How can a small helical protein grip a surface that mixes oily side chains with positive charges? It has to cover the nonpolar groups without stranding polar ones away from water. The target here is a nitroreductase domain-containing protein from unclassified Lachnospiraceae.

Target sequence: MLDAIKNRCSVRKYKPEQIKDEELNTILEAARMAPSGKNDRKAKIYVFQNPEKMEELGNVFRDAALAGHAEGIPAAMASIMKRKTYHFCFHAPTFLLVTYEKDNYNALANTACLLENAMLAATELSIGSCYLNMGRRCAKDEGLQNFLKQFGYTDAEEVTGGLALGYPEGELVRNKKTEGNDIVWIR

Starting binder, 87 residues: MSSIKDFLKKLRDLVKDVFDDDDEYLEDMIDRIENSDDEEEQLELLVKLLFAIIEEIDDSDISEKDKDEAFDEIYVYMHEFFFGDDL

The predicted pose of the binder on its target:
């Protein structure tokens, strides 16, 4: 268990080979075991493995960012996104988009717990991952909302997070130590 | 966030690889960023550097395939720097 925590890192280079269905199912089961506020389990996980739909999603993210509807995107990144070859998930063959019921106070915390479980399970399977917030940053964009309706998205939900998944390509760079996250002892 | 020095090194190496030469203008901009004591000034200069690099690649005579590869790398480096292991 601690090894997965130590080894988990953001992977931004992926092999084109799709992860196996049994591996993805293991990752999704881990995600669904995450704690949620009041045990509400109101998340939906949209699993993108269709390259054309992933390209369309990337175009939706680009259009939202260029329209000023993507919160917290540096201007230089938006400039790169205008290129037709932009790929929001670093060419990962699988992307999970997470939504939660609208106006739920615990939605972002629940999504983070869900995706952390997924990342740890992926790490144990030697599958790379990267937590991606582009969907959350674009959550209010009507283009994104309309795009997702073809997959059963409704106005009762909103995008709260995302995760790239795939076999890592090349050497993994791990951030072994970070300063910060102060610990105050009340003993 | 990743180290700004690591990011600048990756940008410098990318420019050298793409243009097969040193770029004195970009090197001067990198030096200004490294010598700044003000984090807000460093970030402002970094954004200017990024736009300058993007514009120089976009305006260059290299193939569209090579431009696309360079922009893919820049996007990765920016994501590493701005977001790191952050959510």

Every structure and binding effect below comes from computation, not experiment. Each variant changes the binder and is compared with the parent sequence, the best design so far.

## Variant 1

What does L87N do at the binder's tail?

Result: Predicted binding is essentially unchanged. Leu87 rests against target Tyr131, whereas asparagine only brushes residues including target Ser10 and Arg12. The leucine contact seems dispensable, though the parent sequence stays.

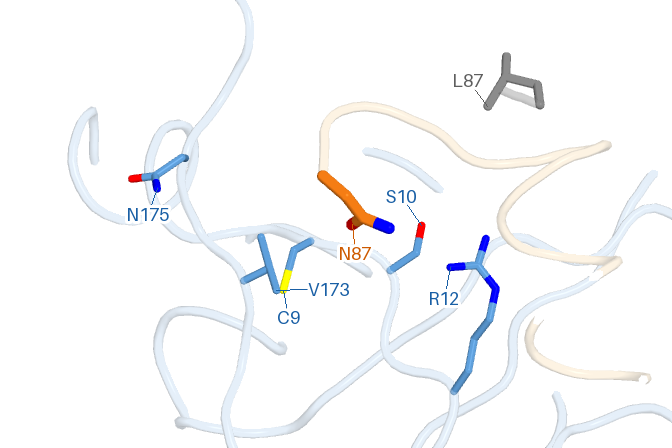
L87N near target Ser10, Arg12 and Asn175, with the old binder overlaid on the new pose, the old side chain gray, the new orange and target residues blue. In every panel, a dashed line is a polar contact in that particular model; the discussion ignores those that don't recur across predictions.

## Variant 2

How does H79D, an acid in helix 4, fare?

Result: Predicted binding holds level, and His79 stays. A salt bridge to target Arg12 replaces histidine's hydrogen bond, while contact with target Met77 disappears. Gain and loss may cancel.

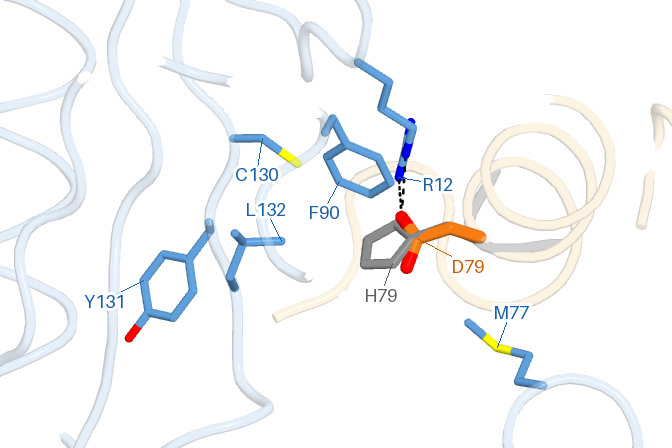
H79D with target Arg12, Met77 and Phe90.

## Variant 3

What happens with V76R, also in helix 4?

Result: Predicted binding is stronger, and Arg76 joins the parent sequence. Like valine, it touches target Arg12 and Phe90, but it also reaches target Lys13. Added contact from its long side chain may outweigh repulsion between the positive charges.

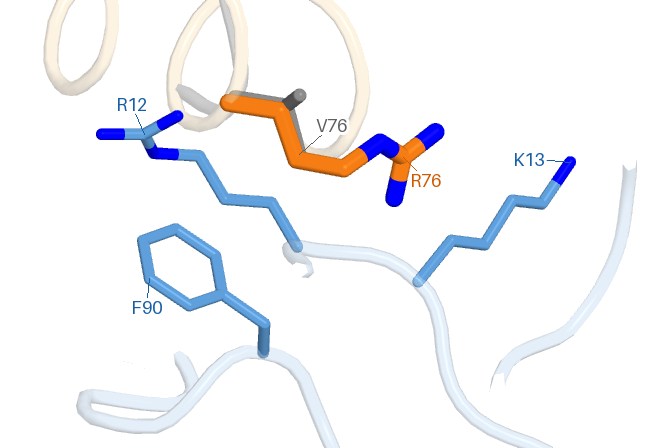
V76R with target Arg12, Lys13 and Phe90.

## Variant 4

What follows from F51L+E80D, shrinking a side chain in each of helices 3 and 4?

Result: The pair weakens predicted binding. Leu51 keeps phenylalanine's contact with target Ala76 but loses target Ala75. Asp80 adds a salt bridge to target Arg12, which glutamate merely touched. Neither change can be blamed individually.

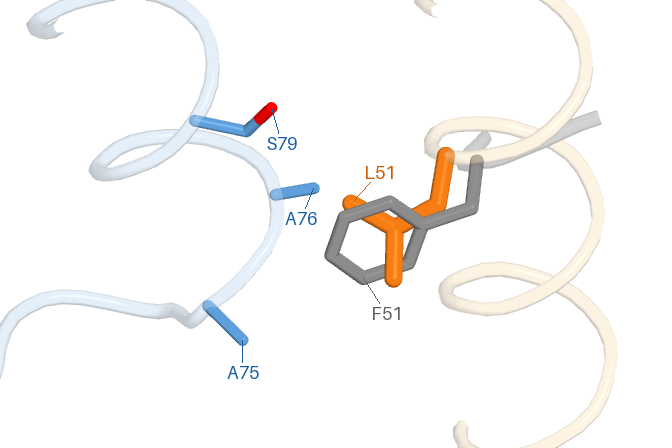
F51L with target Ala75, Ala76 and Ser79.

## Variant 5

How does helix 4 respond to E80Q+F82W?

Result: Binding is predicted to be weaker. Both positions keep their partners, target Arg12 and Pro74 respectively, but binder Met78 loses target Ile80 and binder Phe83 loses target Pro74. Either the removed charge or the larger ring could be responsible.

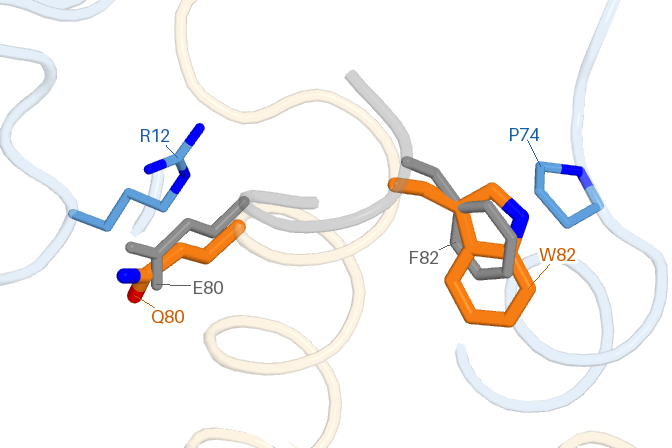
E80Q+F82W with target Arg12 and Pro74.

## Variant 6

What comes of replacing two aromatic residues with F51I+Y75H?

Result: Predicted binding strengthens, and both changes are carried forward. Ile51 gives up target Ala75 and Ala76 here, only grazing target Ser79. His75 keeps tyrosine's neighbours, target Met77, Ile80, Tyr86 and Phe90, and adds target Phe88. The smaller ring may fit better, but this pair cannot separate the effects.

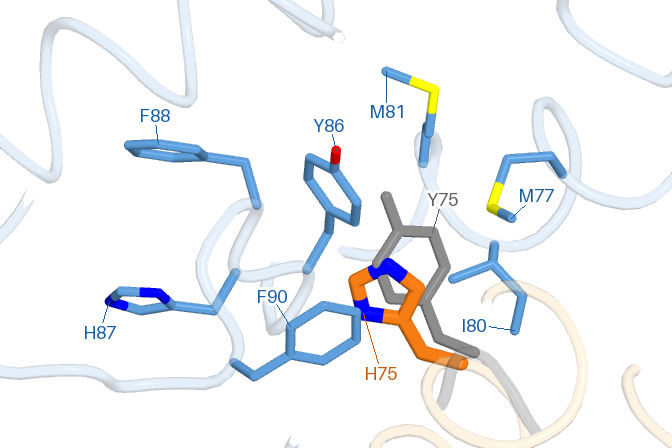
Y75H with target Met77, Ile80, Tyr86, Phe88 and Phe90.

## Variant 7

What does H79D do in the current parent sequence?

Result: This time predicted binding is weaker. Aspartate again forms a salt bridge with target Arg12, but forfeits target Leu132, which His79 now reaches. Binder Asp86 also loses contacts with target Leu132 and Asn133. A change's effect can evidently depend on its surroundings.

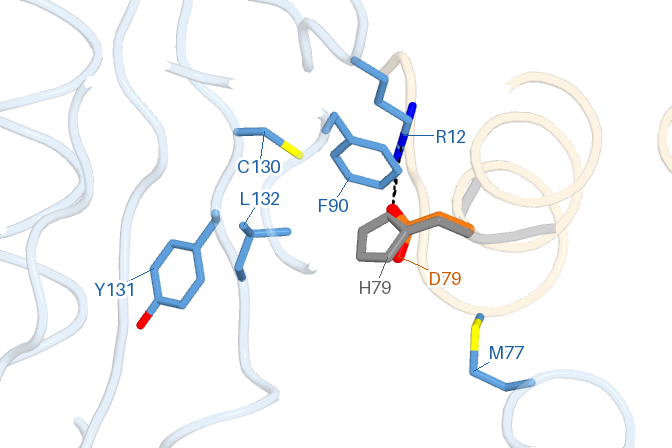
H79D with target Arg12, Phe90 and Leu132.

## Variant 8

What about F82W alone?

Result: It gives weaker predicted binding. Tryptophan meets target Pro74 as phenylalanine did, but neighbouring binder Phe83 loses target Pro74 and Met77. The larger ring probably disturbs its neighbour's fit.

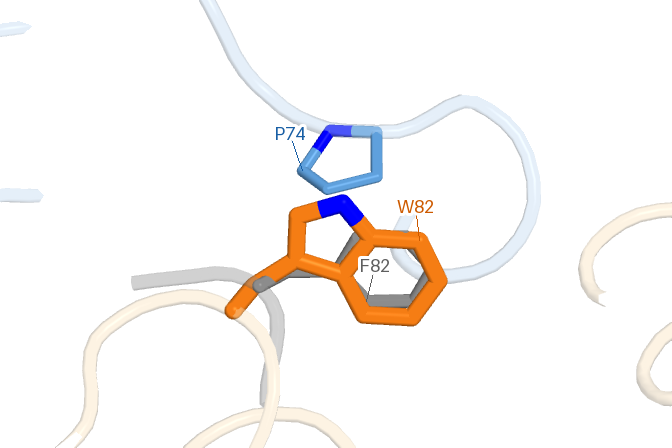
F82W with target Pro74.

## Variant 9

How does D72T, early in helix 4, affect the interface?

Result: Predicted binding weakens. Asp72 hydrogen-bonds to target His91, whereas threonine finds no lasting partner. Its short, branched side chain probably cannot stand in for the carboxylate.

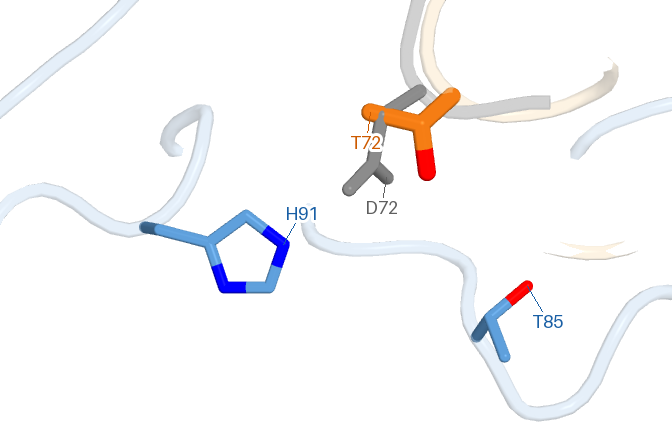
D72T with target Thr85 and His91.

## Variant 10

What happens when V47Y+E80Y puts rings on helices 3 and 4?

Result: Weaker binding is predicted. Val47 only skims target Ala75 and Ala76, while tyrosine lies against target Pro74 and Ala76. Tyr80 still touches target Arg12 but lacks glutamate's complementary charge. That loss may matter, though the changes are not separated.

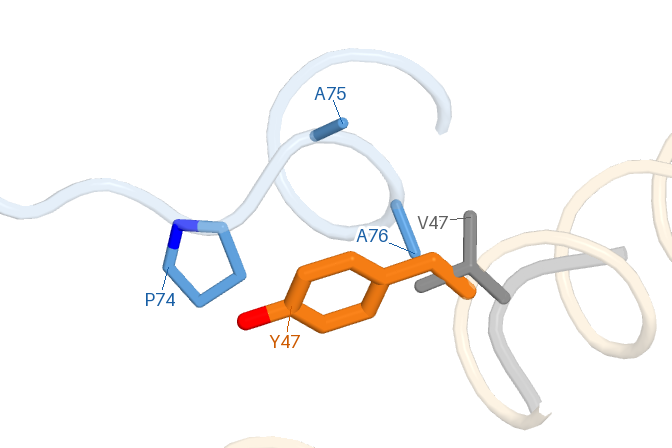
V47Y with target Pro74, Ala75 and Ala76.

## Variant 11

What is the effect of R76W, trading charge for an aromatic ring?

Result: The variant has weaker predicted binding. Tryptophan retains target Arg12, Lys13 and Phe90, removes the like-charge pairing and adds a hydrogen bond to the target Arg12 backbone. These contacts do not explain the outcome.

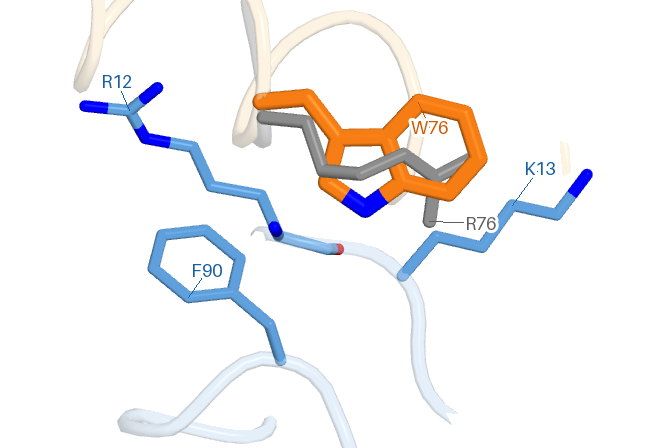
R76W with target Arg12, Lys13 and Phe90.

## Variant 12

How does H75Y+D85Y, spanning helix 4 and the tail, turn out?

Result: Predicted binding is weaker, and the binder shifts on the target. Tyr75 hydrogen-bonds to target Arg83 and Thr85 but leaves target Met77, Phe88 and Phe90. Tyr85 lacks aspartate's salt bridge to target Arg8 and hydrogen bond to target Ser10. Either loss could contribute.

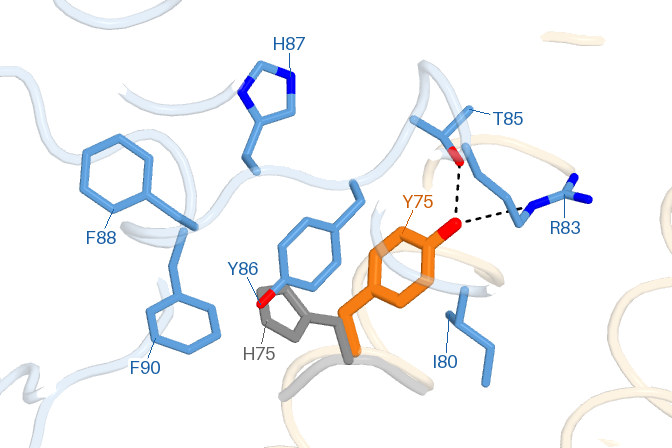
H75Y with target Ile80, Arg83, Thr85 and Tyr86.

## Variant 13

What does rearranging charges with R76E+D85V do?

Result: Predicted binding is much weaker. Glu76 touches target Arg12 but loses target Lys13 and Phe90, despite the attraction expected for lysine. Val85 cannot make aspartate's bonds to target Arg8 and Ser10, and binder Gly84 loses its backbone hydrogen bond to target Arg12. The combined losses plausibly loosen this end of the interface.

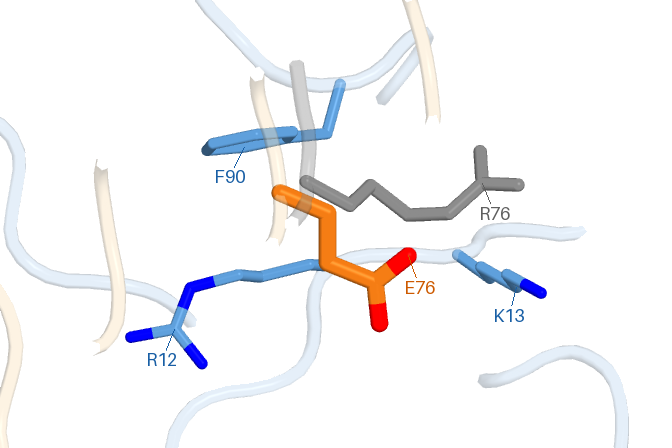
R76E with target Arg12, Lys13 and Phe90.

## Variant 14

What does H75Y do by itself?

Result: Restoring tyrosine weakens predicted binding, so histidine is favored alongside binder Ile51. Both rings touch the same target residues, leaving the cause unclear. Binder Asp86 loses target Leu132 and Asn133, but that also happens with several unrelated changes.

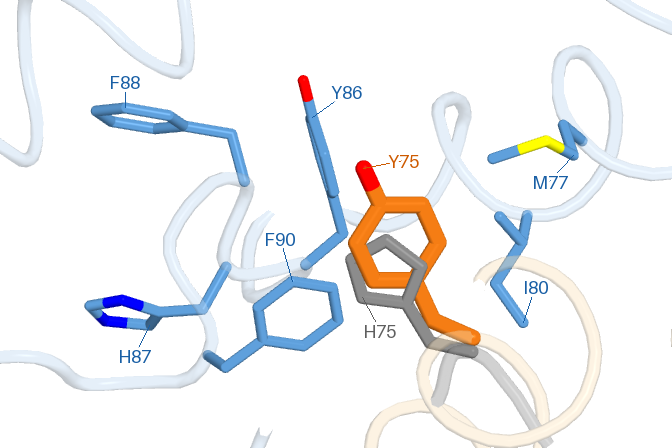
H75Y with target Met77, Ile80, Tyr86, Phe88 and Phe90.

## Variant 15

How does F83V, at the end of helix 4, compare?

Result: Binding is weaker in the prediction. Phe83 spans target Pro74, Met77 and Arg137, while valine keeps no persistent contact. It is nonpolar but apparently too short.

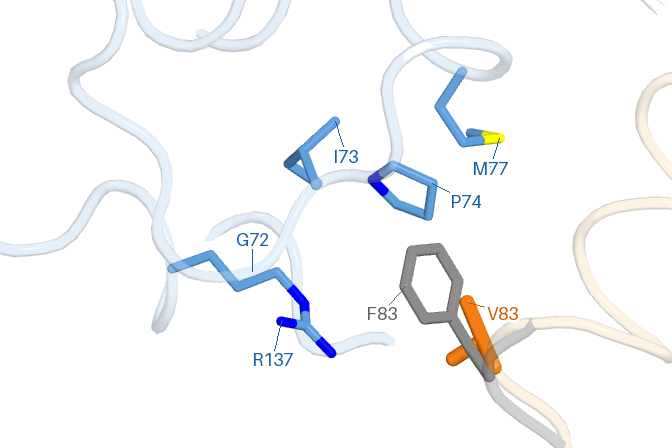
F83V with target Pro74, Met77 and Arg137.

## Variant 16

What happens when V47N places an amide in helix 3?

Result: Stronger binding is predicted, and Asn47 enters the parent sequence. It hydrogen-bonds to the backbone of target Ala75 and Ala76, which valine only skimmed. Binder Asp72 also gains a hydrogen bond to target Thr85. Satisfying exposed backbone groups likely helps seat the helices.

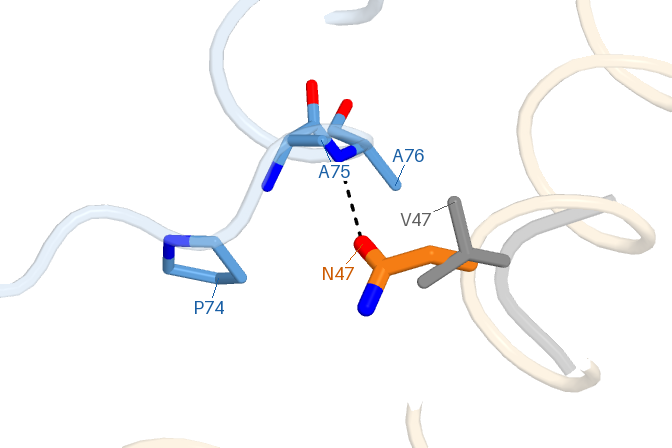
V47N with target Pro74, Ala75 and Ala76.

## Variant 17

What does the nonpolar change D72L do?

Result: Predicted binding becomes weaker. Leucine resembles aspartate in shape but cannot hydrogen-bond to target Thr85 and His91, and it hardly meets them. As with threonine, losing the carboxylate's bonding seems costly.

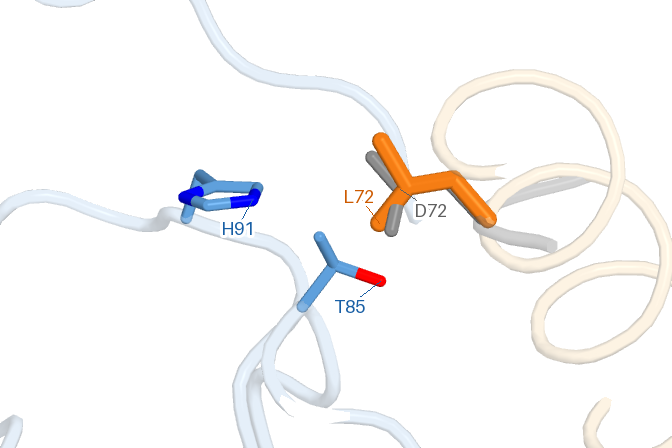
D72L with target Thr85 and His91.

## Variant 18

How does N47K, a longer and charged side chain, fare?

Result: Predicted binding is far weaker. Lysine loses asparagine's hydrogen bonds to the backbone of target Ala75 and Ala76 and finds no stable replacement. Binder Phe71 and Asp72 also lose contacts with target Thr85. This spot seems to need precise geometry rather than polarity alone.

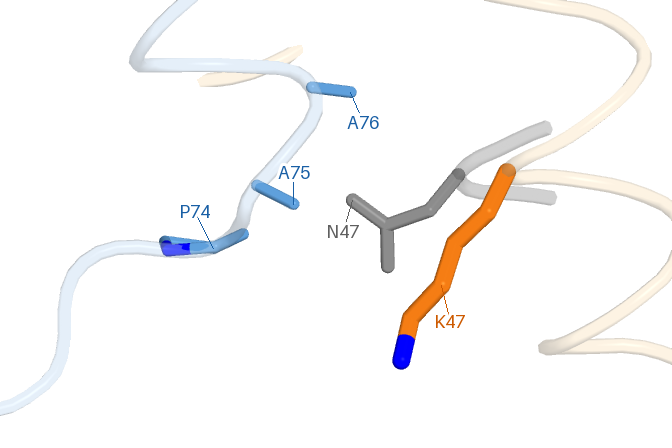
N47K with target Pro74, Ala75 and Ala76.

## The design and its site

The best design overall is variant 16, carrying V47N+F51I+Y75H+V76R. Its modelled interface is confident, and its predicted binding is much stronger than the starting binder's.

Final sequence: MSSIKDFLKKLRDLVKDVFDDDDEYLEDMIDRIENSDDEEEQLELLNKLLIAIIEEIDDSDISEKDKDEAFDEIHRYMHEFFFGDDL

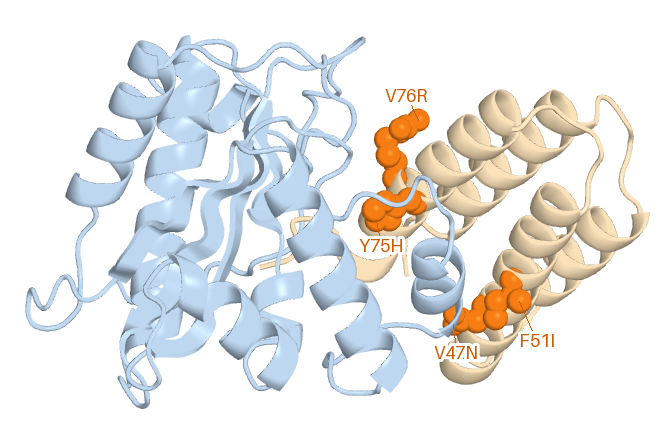
The final complex, with the target pale blue, the binder pale orange and side chains that differ from the start as orange spheres.

The predictions favor a fitted nonpolar centre. Binder Leu50, Ile51, Ile54, Phe71, Ile74 and Met78 cover the target helix bearing Ala76, Met77 and Ile80, though most were never varied. Binder position 75 prefers histidine to tyrosine against target Tyr86 and Phe90. Near target Pro74, binder positions 82 and 83 favor phenylalanine over tryptophan and valine respectively.

Around that centre, they favor well-placed polar groups on the binder: Asn47 for the backbone of target Ala75 and Ala76, and Asp72 for target Thr85 and His91. Beside target Arg12 and Phe90, the binder does best with Arg76 and His79. Binder Asp85, paired with target Arg8 and Ser10, and Glu80, beside target Arg12, look worth keeping, although both were changed only in combinations.

The predictions argue against lysine at binder position 47, threonine or leucine at 72, and tryptophan at 76. They also give no support to adding acids simply because the target is locally positive: new salt bridges to target Arg12 never came with stronger predicted binding.